A single glutamate, exposed beside two aspartates that follow it in the chain, gives this binding site its most distinctive feature: a run of three acidic side chains next to a greasy patch. The protein that carries it is an immunoglobulin V-set domain-containing protein from Amniota, and the sequence used may be one domain of it.

Target: MYELVCFPTLGLYTVNAVYGDTITMPCRLEVPDGLMFGKWKYEMPNGSPVFIAFRSSTKKNVQYDDVPEYKDRLSLSENYTLSIKNARISDEKRFVCMLVTEDDVFEEPTIVKVFSK

The binder is a nanobody, a single antibody domain that reaches its target mainly through three loops, CDR1 to CDR3.

Starting nanobody: QVQLQESGGGLVQAGGSLRLSCAASGRTDIIRYMGWFRQAPGKEREFVATILLKIGYTYYTDSVKGRFTISRDNAKNTVYLQMNSLKPDDTAVYYCAASTVLRGGVNEEDDYDYWGQGTQVTVSS

Here is the predicted structure of the unmutated complex.
């Protein structure tokens, strides 16, 4: 008997995507007063962060980090929703949205799972 | 009401290190964030790094991540830019900048109110 063990996520959020579709990850943080900017990163297996997108709260140009795996695949909305086009198995990562104020940094992880059709 | 003075520039071989300092004077009690920009000959001034003075959060342009570190000493009203693994492409005049107003961004020239006169960094091959 094979038991699927779902560990308690303790507030973790999972986005399920189908291979080839667009992955859509809302930033589920409440927008804090005094927001300066938001960012997205993912965590490498060794725990190191890789930053991938940045947007100022004044809605200036979105900036995407130079990460070849995500070149031309990212879109970051005004409400800090991250979209990744053409979902691949390599997109199964722990992504983190970050909202930055003068006083605090707020973070919320999202787990991506990618399934075959 | 805020004056900024850079120091620490100079000539260094590729692969070498420099530490820039920026001392703020005047109404330093109202400064919210400080940063560094640079201007290479014939190019527009570009963002390098910033630090939020209250919480110490740092943000870097991609080309310097892992090589440059911005830090602060709030007691001295000074920020530093430790530049390691320098490349000829890092050659520029480096400007310190400060803002007394939160603008919802930190990486554009219009996010800063006060500027130093600049310090030259030259990286030879």

Both chains are numbered sequentially from their first residue, so the nanobody numbers follow no antibody scheme. Every structure and every outcome described here is a computed estimate, not a measurement, and would need experimental confirmation.

The glutamate is E102 of the target, and D103 and D104 follow it. Beside them lie the nonpolar strand residues M36, F37, F51, F54, M98, V100 and V105, with K39 among them, and a rim of polar and charged loop residues that includes S56, S57, T58, K59, Q63, D65 and D66. In the starting model, binder R32 in CDR1 forms a salt bridge with E102, and binder K54 in CDR2 forms one with D103. Binder I55 lies against all three acidic residues. Y33, L52 and L102 of the binder rest on M36, Y57 and V106 on F37, and Y59 on K39 and F54. At the edge, framework K65 pairs with the target's D65, while framework D62 sits near that same acid and hydrogen-bonds to the backbone of D66.

The first candidate carries two substitutions in CDR3, V to T at position 106 and E to D at position 108. V106 rests on the target's F37, whereas E108 has no lasting contact. The pair is computed to be favorable, by a clear margin, and becomes the best design so far. T106 now only grazes M36 and F37, while D108 packs against K59 and forms a salt bridge with it. The new pairing of opposite charges probably contributes, but the two substitutions are not separated.

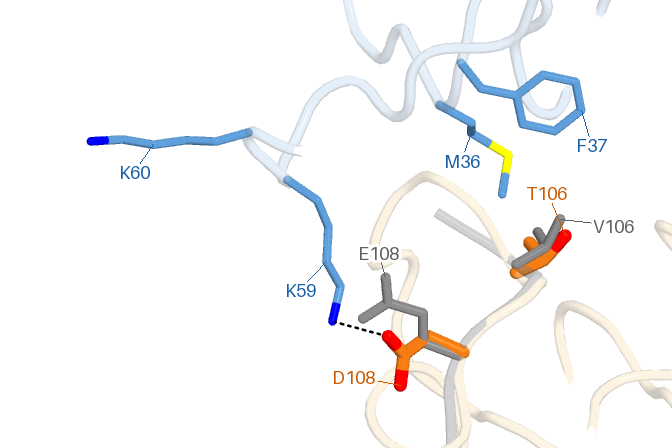
V to T at position 106 and E to D at position 108, near target residues M36, F37, K59 and K60; the old side chains are gray, the new ones orange and the target's residues blue. Only one of the repeated predictions is pictured each time, with dashes for its possible hydrogen bonds; a bond that most other predictions lack is treated as absent in the text.

The second candidate combines I to L at position 55 with D to N at position 111. I55 lies in CDR2 against the target's E102, D103 and D104; D111, in CDR3, only brushes K59. Together they are expected to hurt binding badly, so the best design so far is unchanged. The model gives no reliable placement for the altered nanobody, so there are no new contacts to read, and the loss cannot be assigned to either position.

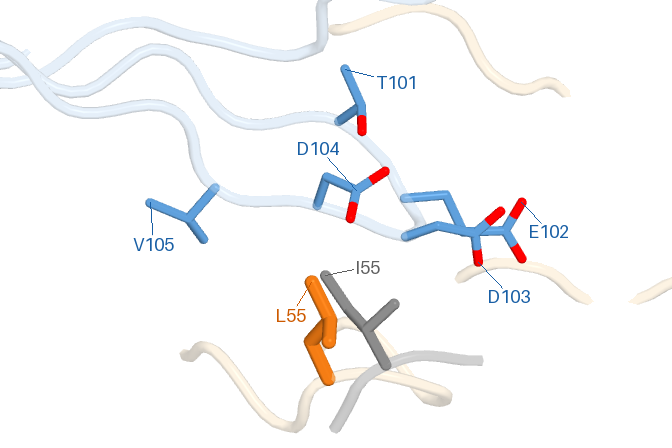
I to L at position 55, facing target residues T101, E102, D103, D104 and V105.

Next comes a single substitution, N to W at position 107 in CDR3. The asparagine packs on the target's F54 and hydrogen-bonds to Q63. Tryptophan here is computed to be strongly unfavorable, and N107 stays. W107 covers both F54 and K59 but gives up the hydrogen bond to Q63; elsewhere, binder Y33 loses M36 and binder D62 loses its contacts with D65 and D66. The large ring system may gain its own surface at the expense of its neighbors' fit.

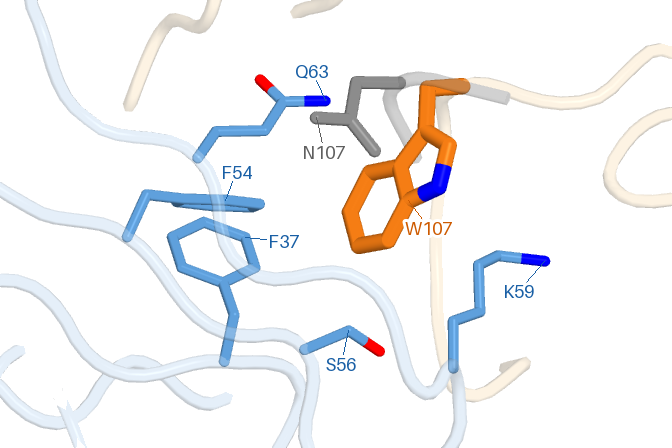
N to W at position 107, near target residues F37, F54, S56, K59 and Q63.

Another candidate changes CDR2 twice, with L to I at position 52 and K to Y at position 54. L52 rests on the target's M36, while K54 packs on E102 and forms a salt bridge with D103. This double substitution is expected to hurt a great deal and is not kept. Again the model settles on no dependable pose. Tyrosine cannot supply lysine's positive charge to the acidic run, which may be part of the cause, though the change at position 52 could also matter.

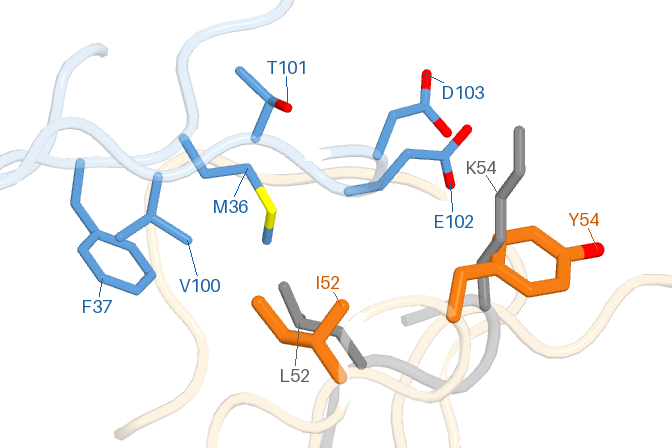
L to I at position 52 and K to Y at position 54, near target residues M36, F37, V100, T101, E102 and D103.

Position 107 is then tested with a smaller residue, N to T. The asparagine being replaced still packs on the target's F54 and hydrogen-bonds to Q63. The predicted effect is unfavorable, though less severe than with tryptophan, and the asparagine remains. T107 merely grazes Q63, and binder Y59 also loses its packing on F54. Threonine is shorter and has no amide group, so it probably cannot replace both of asparagine's contacts.

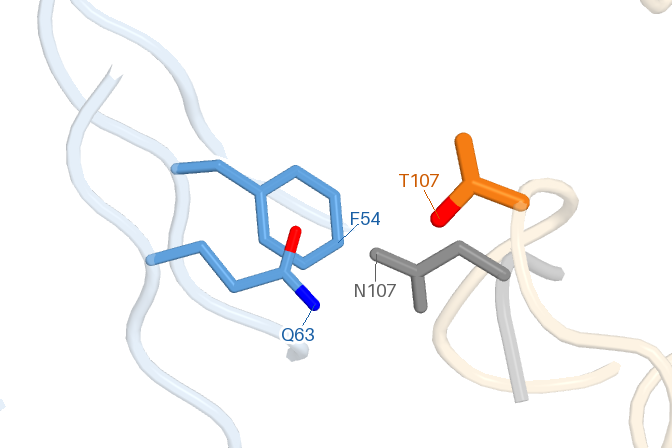
N to T at position 107, near target residues F54 and Q63.

The following candidate pairs Y to A at position 33, in CDR1, with Y to R at position 59, in CDR2. Y33 packs on the target's M36, and Y59 on K39 and F54. The combination is computed to be highly unfavorable, and neither substitution is carried forward. A33 has no lasting contact with the target. R59 still packs on F54 and gains a hydrogen bond to Q63, but it brings a positive charge close to K39. Lost aromatic surface and like-charge repulsion are both plausible causes, and their shares cannot be told apart.

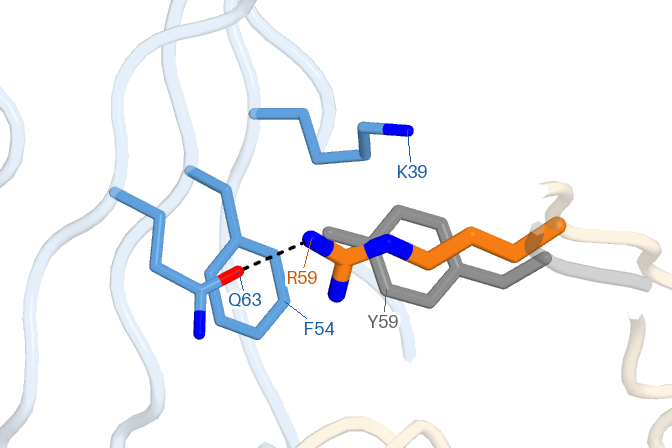
Y to R at position 59, near target residues K39, F54 and Q63.

Two more CDR3 substitutions are made together: L to P at position 102 and D to E at position 110. Binder L102 packs on the target's M36 and E102, while D110 only touches K59 lightly. This candidate is expected to help, by a clear margin, and replaces the best design so far. P102 keeps its packing on E102 but loses M36, and E110 forms a salt bridge with K59. Binder R103 also comes to rest on T58. The added charge pairing is a likely contributor, although the proline's own effect remains unknown.

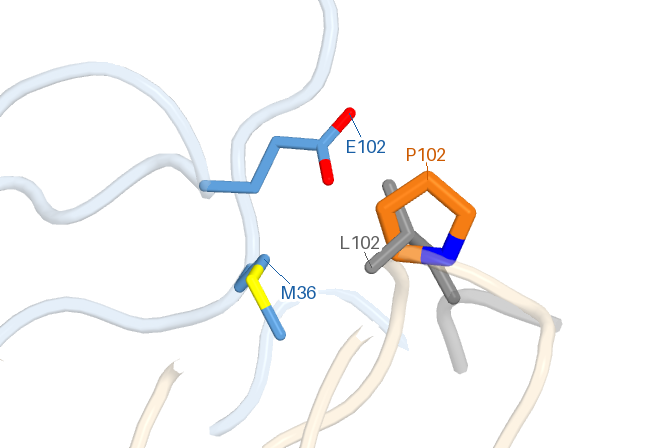
L to P at position 102, near target residues M36 and E102.

With E110 in place, D to E is tried at position 108. D108 packs on the target's K59 and forms a salt bridge with it. The substitution is computed to be neutral, with no meaningful change, so D108 is retained. E108 exchanges its K59 contacts for a hydrogen bond to Q63, while E110 now packs on K59. One polar interaction may simply stand in for another, since a second acidic side chain already serves the lysine.

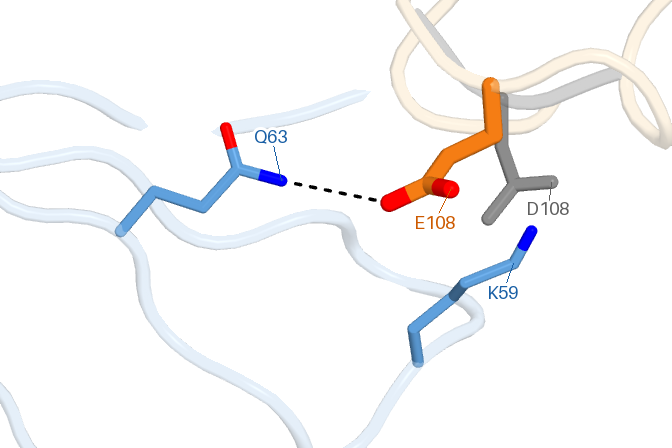
D to E at position 108, near target residues K59 and Q63.

Position 55 comes up again, this time as I to K. The isoleucine lies along the target's E102, D103 and D104, so a lysine would bring positive charge to an acidic surface. Yet the change is expected to hurt severely, and I55 is kept. K55 packs on D103 and hydrogen-bonds to its backbone, but contact with E102 and D104 disappears, and binder Y57 loses F37. The favorable charge apparently does not repay the loss of nonpolar contact.

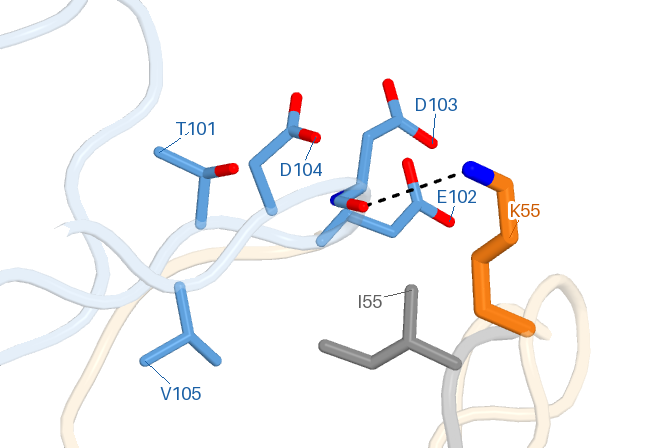
I to K at position 55, facing target residues T101, E102, D103, D104 and V105.

A further pair enlarges two CDR3 residues, P to Y at position 102 and T to M at position 106. P102 packs on the target's E102, and T106 grazes M36 and F37. The result is computed to be far less favorable, and both substitutions are dropped. Y102 does pack on M36 and hydrogen-bond to its backbone, and M106 packs on F37. However, binder Y33 loses M36, Y57 loses V105 and Y59 loses F37. The larger side chains may crowd out contacts that CDR1 and CDR2 already make.

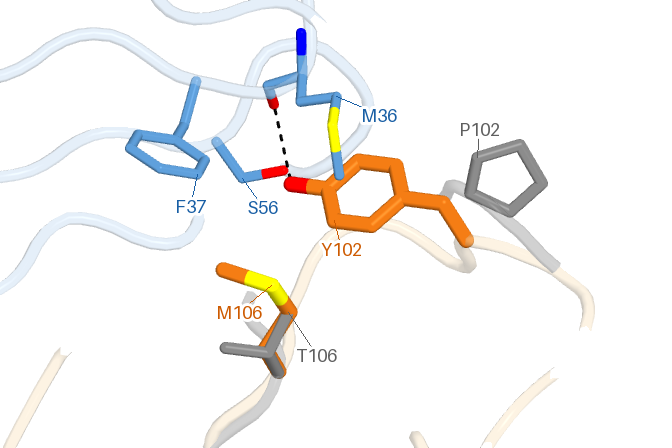
P to Y at position 102 and T to M at position 106, near target residues M36, F37 and S56, with the old binder laid onto the new pose.

In CDR2, a lone substitution replaces Y with M at position 59. The tyrosine packs on the target's F37 and F54. Methionine is computed to be favorable, a clear gain, and the candidate becomes the best design so far. M59 packs on F37, K39 and F54, and neighboring Y57 gains a hydrogen bond to K39. A flexible, nonpolar side chain probably suits this largely greasy surface, and here the gain belongs to one substitution alone.

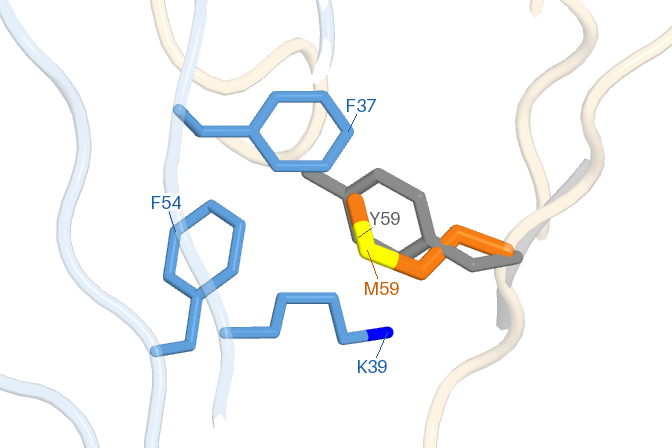
Y to M at position 59, near target residues F37, K39 and F54.

G to V at position 104 is next combined with E to Y at position 110, both in CDR3. G104 lies lightly against the target's M36, F37, S56, S57 and T58, and E110 holds its salt bridge with K59. Together the changes are expected to hurt strongly, and the earlier residues stay. V104 makes only light contact with M36, S56 and T58, while Y110 has no lasting contact. Binder D111 takes up a salt bridge with K59, but M59 and Y57 lose K39. Added bulk at 104 and lost charge at 110 are both possible reasons.

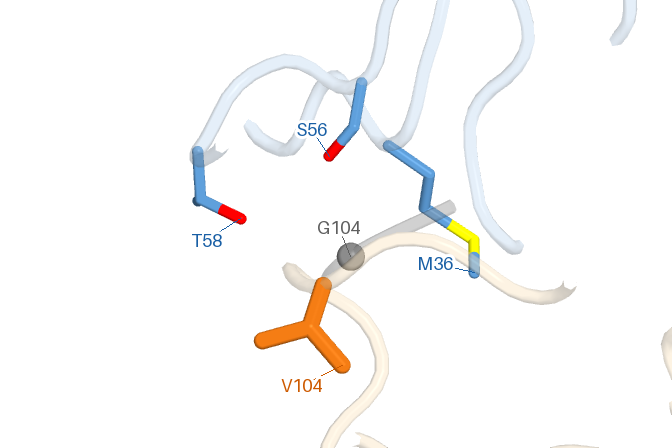
G to V at position 104, near target residues M36, S56 and T58.

Position 55 now receives an aromatic residue, I to Y. As before, the isoleucine packs on the target's E102, D103 and D104. The prediction is strongly unfavorable, and I55 remains. No trustworthy pose emerges, so new contacts cannot be described; tyrosine's greater size may not fit where isoleucine does.

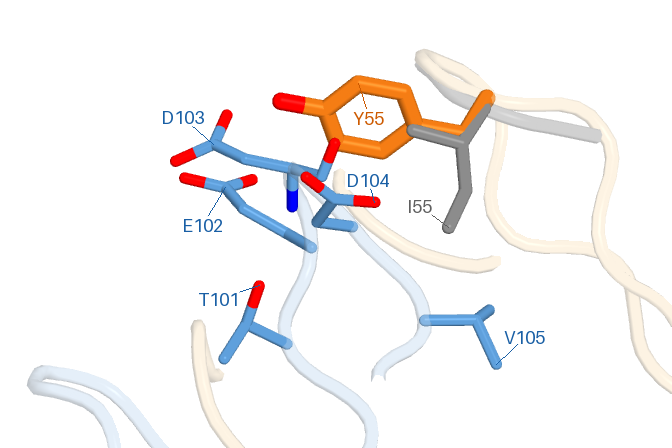
I to Y at position 55, facing target residues T101, E102, D103, D104 and V105, with the variant laid onto the earlier design's pose.

P to H at position 102 tests the proline by itself, where it packs on the target's E102. Histidine is computed to be unfavorable, to a moderate degree, and P102 is retained. H102 packs on E102 just as the proline does, and no other contact changes, so the contacts offer no explanation for the drop.

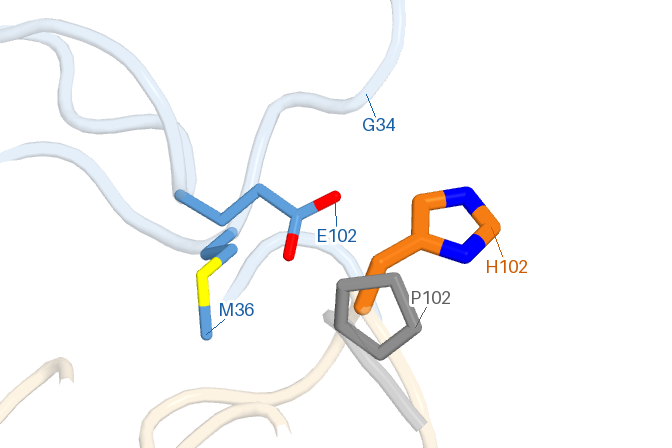
P to H at position 102, near target residues G34, M36 and E102.

Now G to Y at position 104 is made alone. The glycine skims the target's M36, F37, S56, S57 and T58. This substitution is expected to hurt greatly, and glycine stays. Despite its size, Y104 only grazes M36, S56 and T58. The position probably has little room for a side chain.

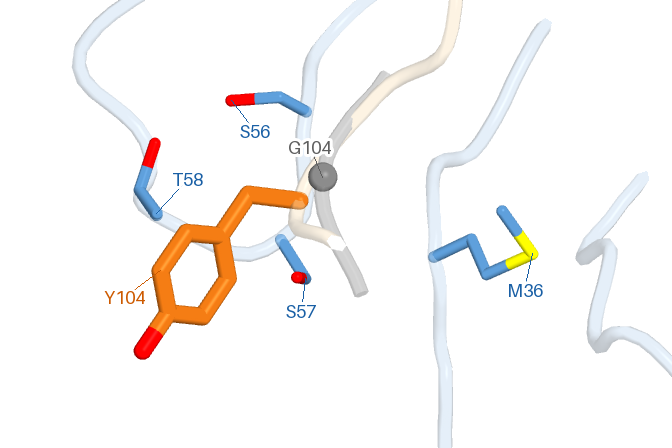
G to Y at position 104, near target residues M36, S56, S57 and T58.

Another candidate restores two residues of the starting nanobody, with M to Y at position 59 and T to V at position 106. M59 packs on the target's F37, K39 and F54, while T106 touches M36 and F37 lightly. The double change is computed to be very unfavorable and is rejected. Y59 gains a hydrogen bond to Q63 but loses F37, which V106 now covers; binder P102 loses E102, and D108 no longer packs on K59. The extra polar contact seems not to offset these losses, though the two positions are not separated.

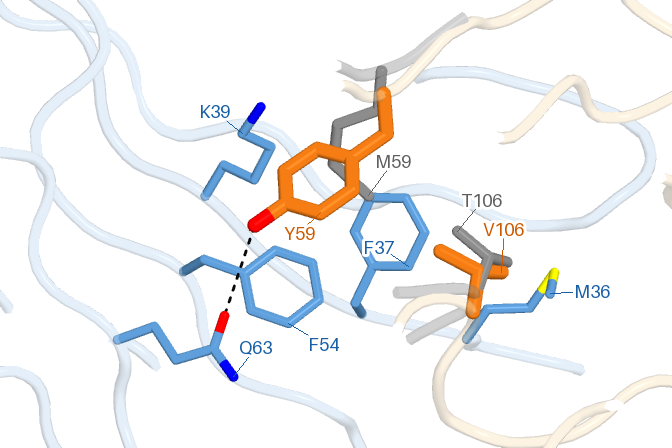
M to Y at position 59 and T to V at position 106, near target residues M36, F37, K39, F54 and Q63.

Position 104 is also changed from G to I, again replacing a glycine that lies lightly on M36, F37, S56, S57 and T58 of the target. Isoleucine is expected to hurt markedly, and the glycine is kept. I104 has only light contacts, while M59 and Y57 lose K39 and N107 loses F54. A branched side chain here may push neighboring residues out of place.

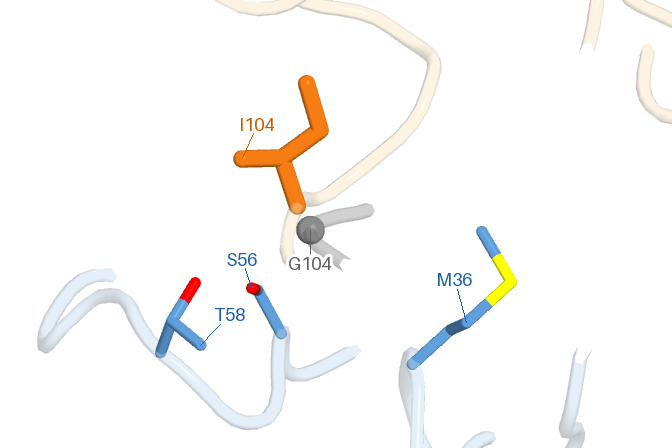
G to I at position 104, near target residues M36, S56 and T58.

The best design overall is therefore the one that gained M59. It differs from the starting nanobody by M59, P102, T106, D108 and E110, and is predicted to be far better than that start.

Final nanobody: QVQLQESGGGLVQAGGSLRLSCAASGRTDIIRYMGWFRQAPGKEREFVATILLKIGYTMYTDSVKGRFTISRDNAKNTVYLQMNSLKPDDTAVYYCAASTVPRGGTNDEEDYDYWGQGTQVTVSS

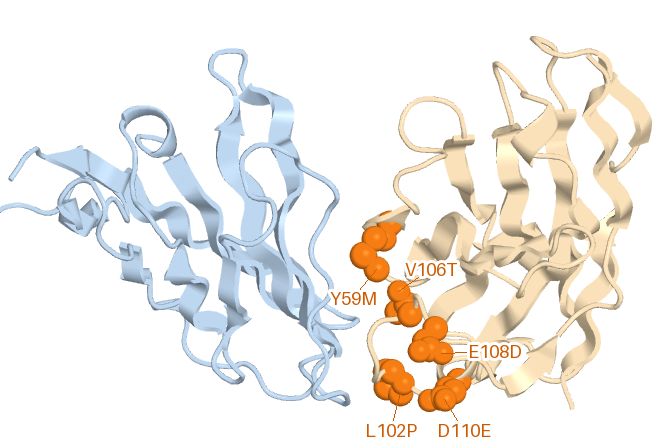
The whole final complex, with the target pale blue, the binder pale orange and the side chains that differ from the start shown as orange spheres.

Taken together, the predictions favor a binder that meets the target's acidic run with both charge and nonpolar contact. R32 and K54 supply the positive charges for E102 and D103, although R32 is never varied and K54 is changed only alongside L52. Between them, I55 is best left alone: lysine and tyrosine each fail there singly, and leucine fails as part of a pair. On the nonpolar patch, Y33, L52 and Y57 cover M36 and F37, and a flexible, nonpolar methionine at position 59 is preferred to tyrosine over F37, K39 and F54. A positive charge near K39 looks unwise, though it is tested only together with the loss of Y33.

Around K59, the predictions favor acidic side chains at positions 108 and 110. Aspartate and glutamate are about equal at 108 once E110 is present, while the benefit of E110 itself is never isolated. N107 should keep its combination of packing on F54 and hydrogen bonding to Q63, which neither a larger nor a smaller replacement reproduces. Glycine is favored at 104, where tyrosine and isoleucine are each predicted to be costly on their own. Proline is preferred to histidine at 102 for reasons the contacts do not reveal, and threonine at 106 appears only in paired changes, so its value remains tentative. The broader caution is that a larger side chain, or one more contact, is not expected to help if it disturbs the contacts around it.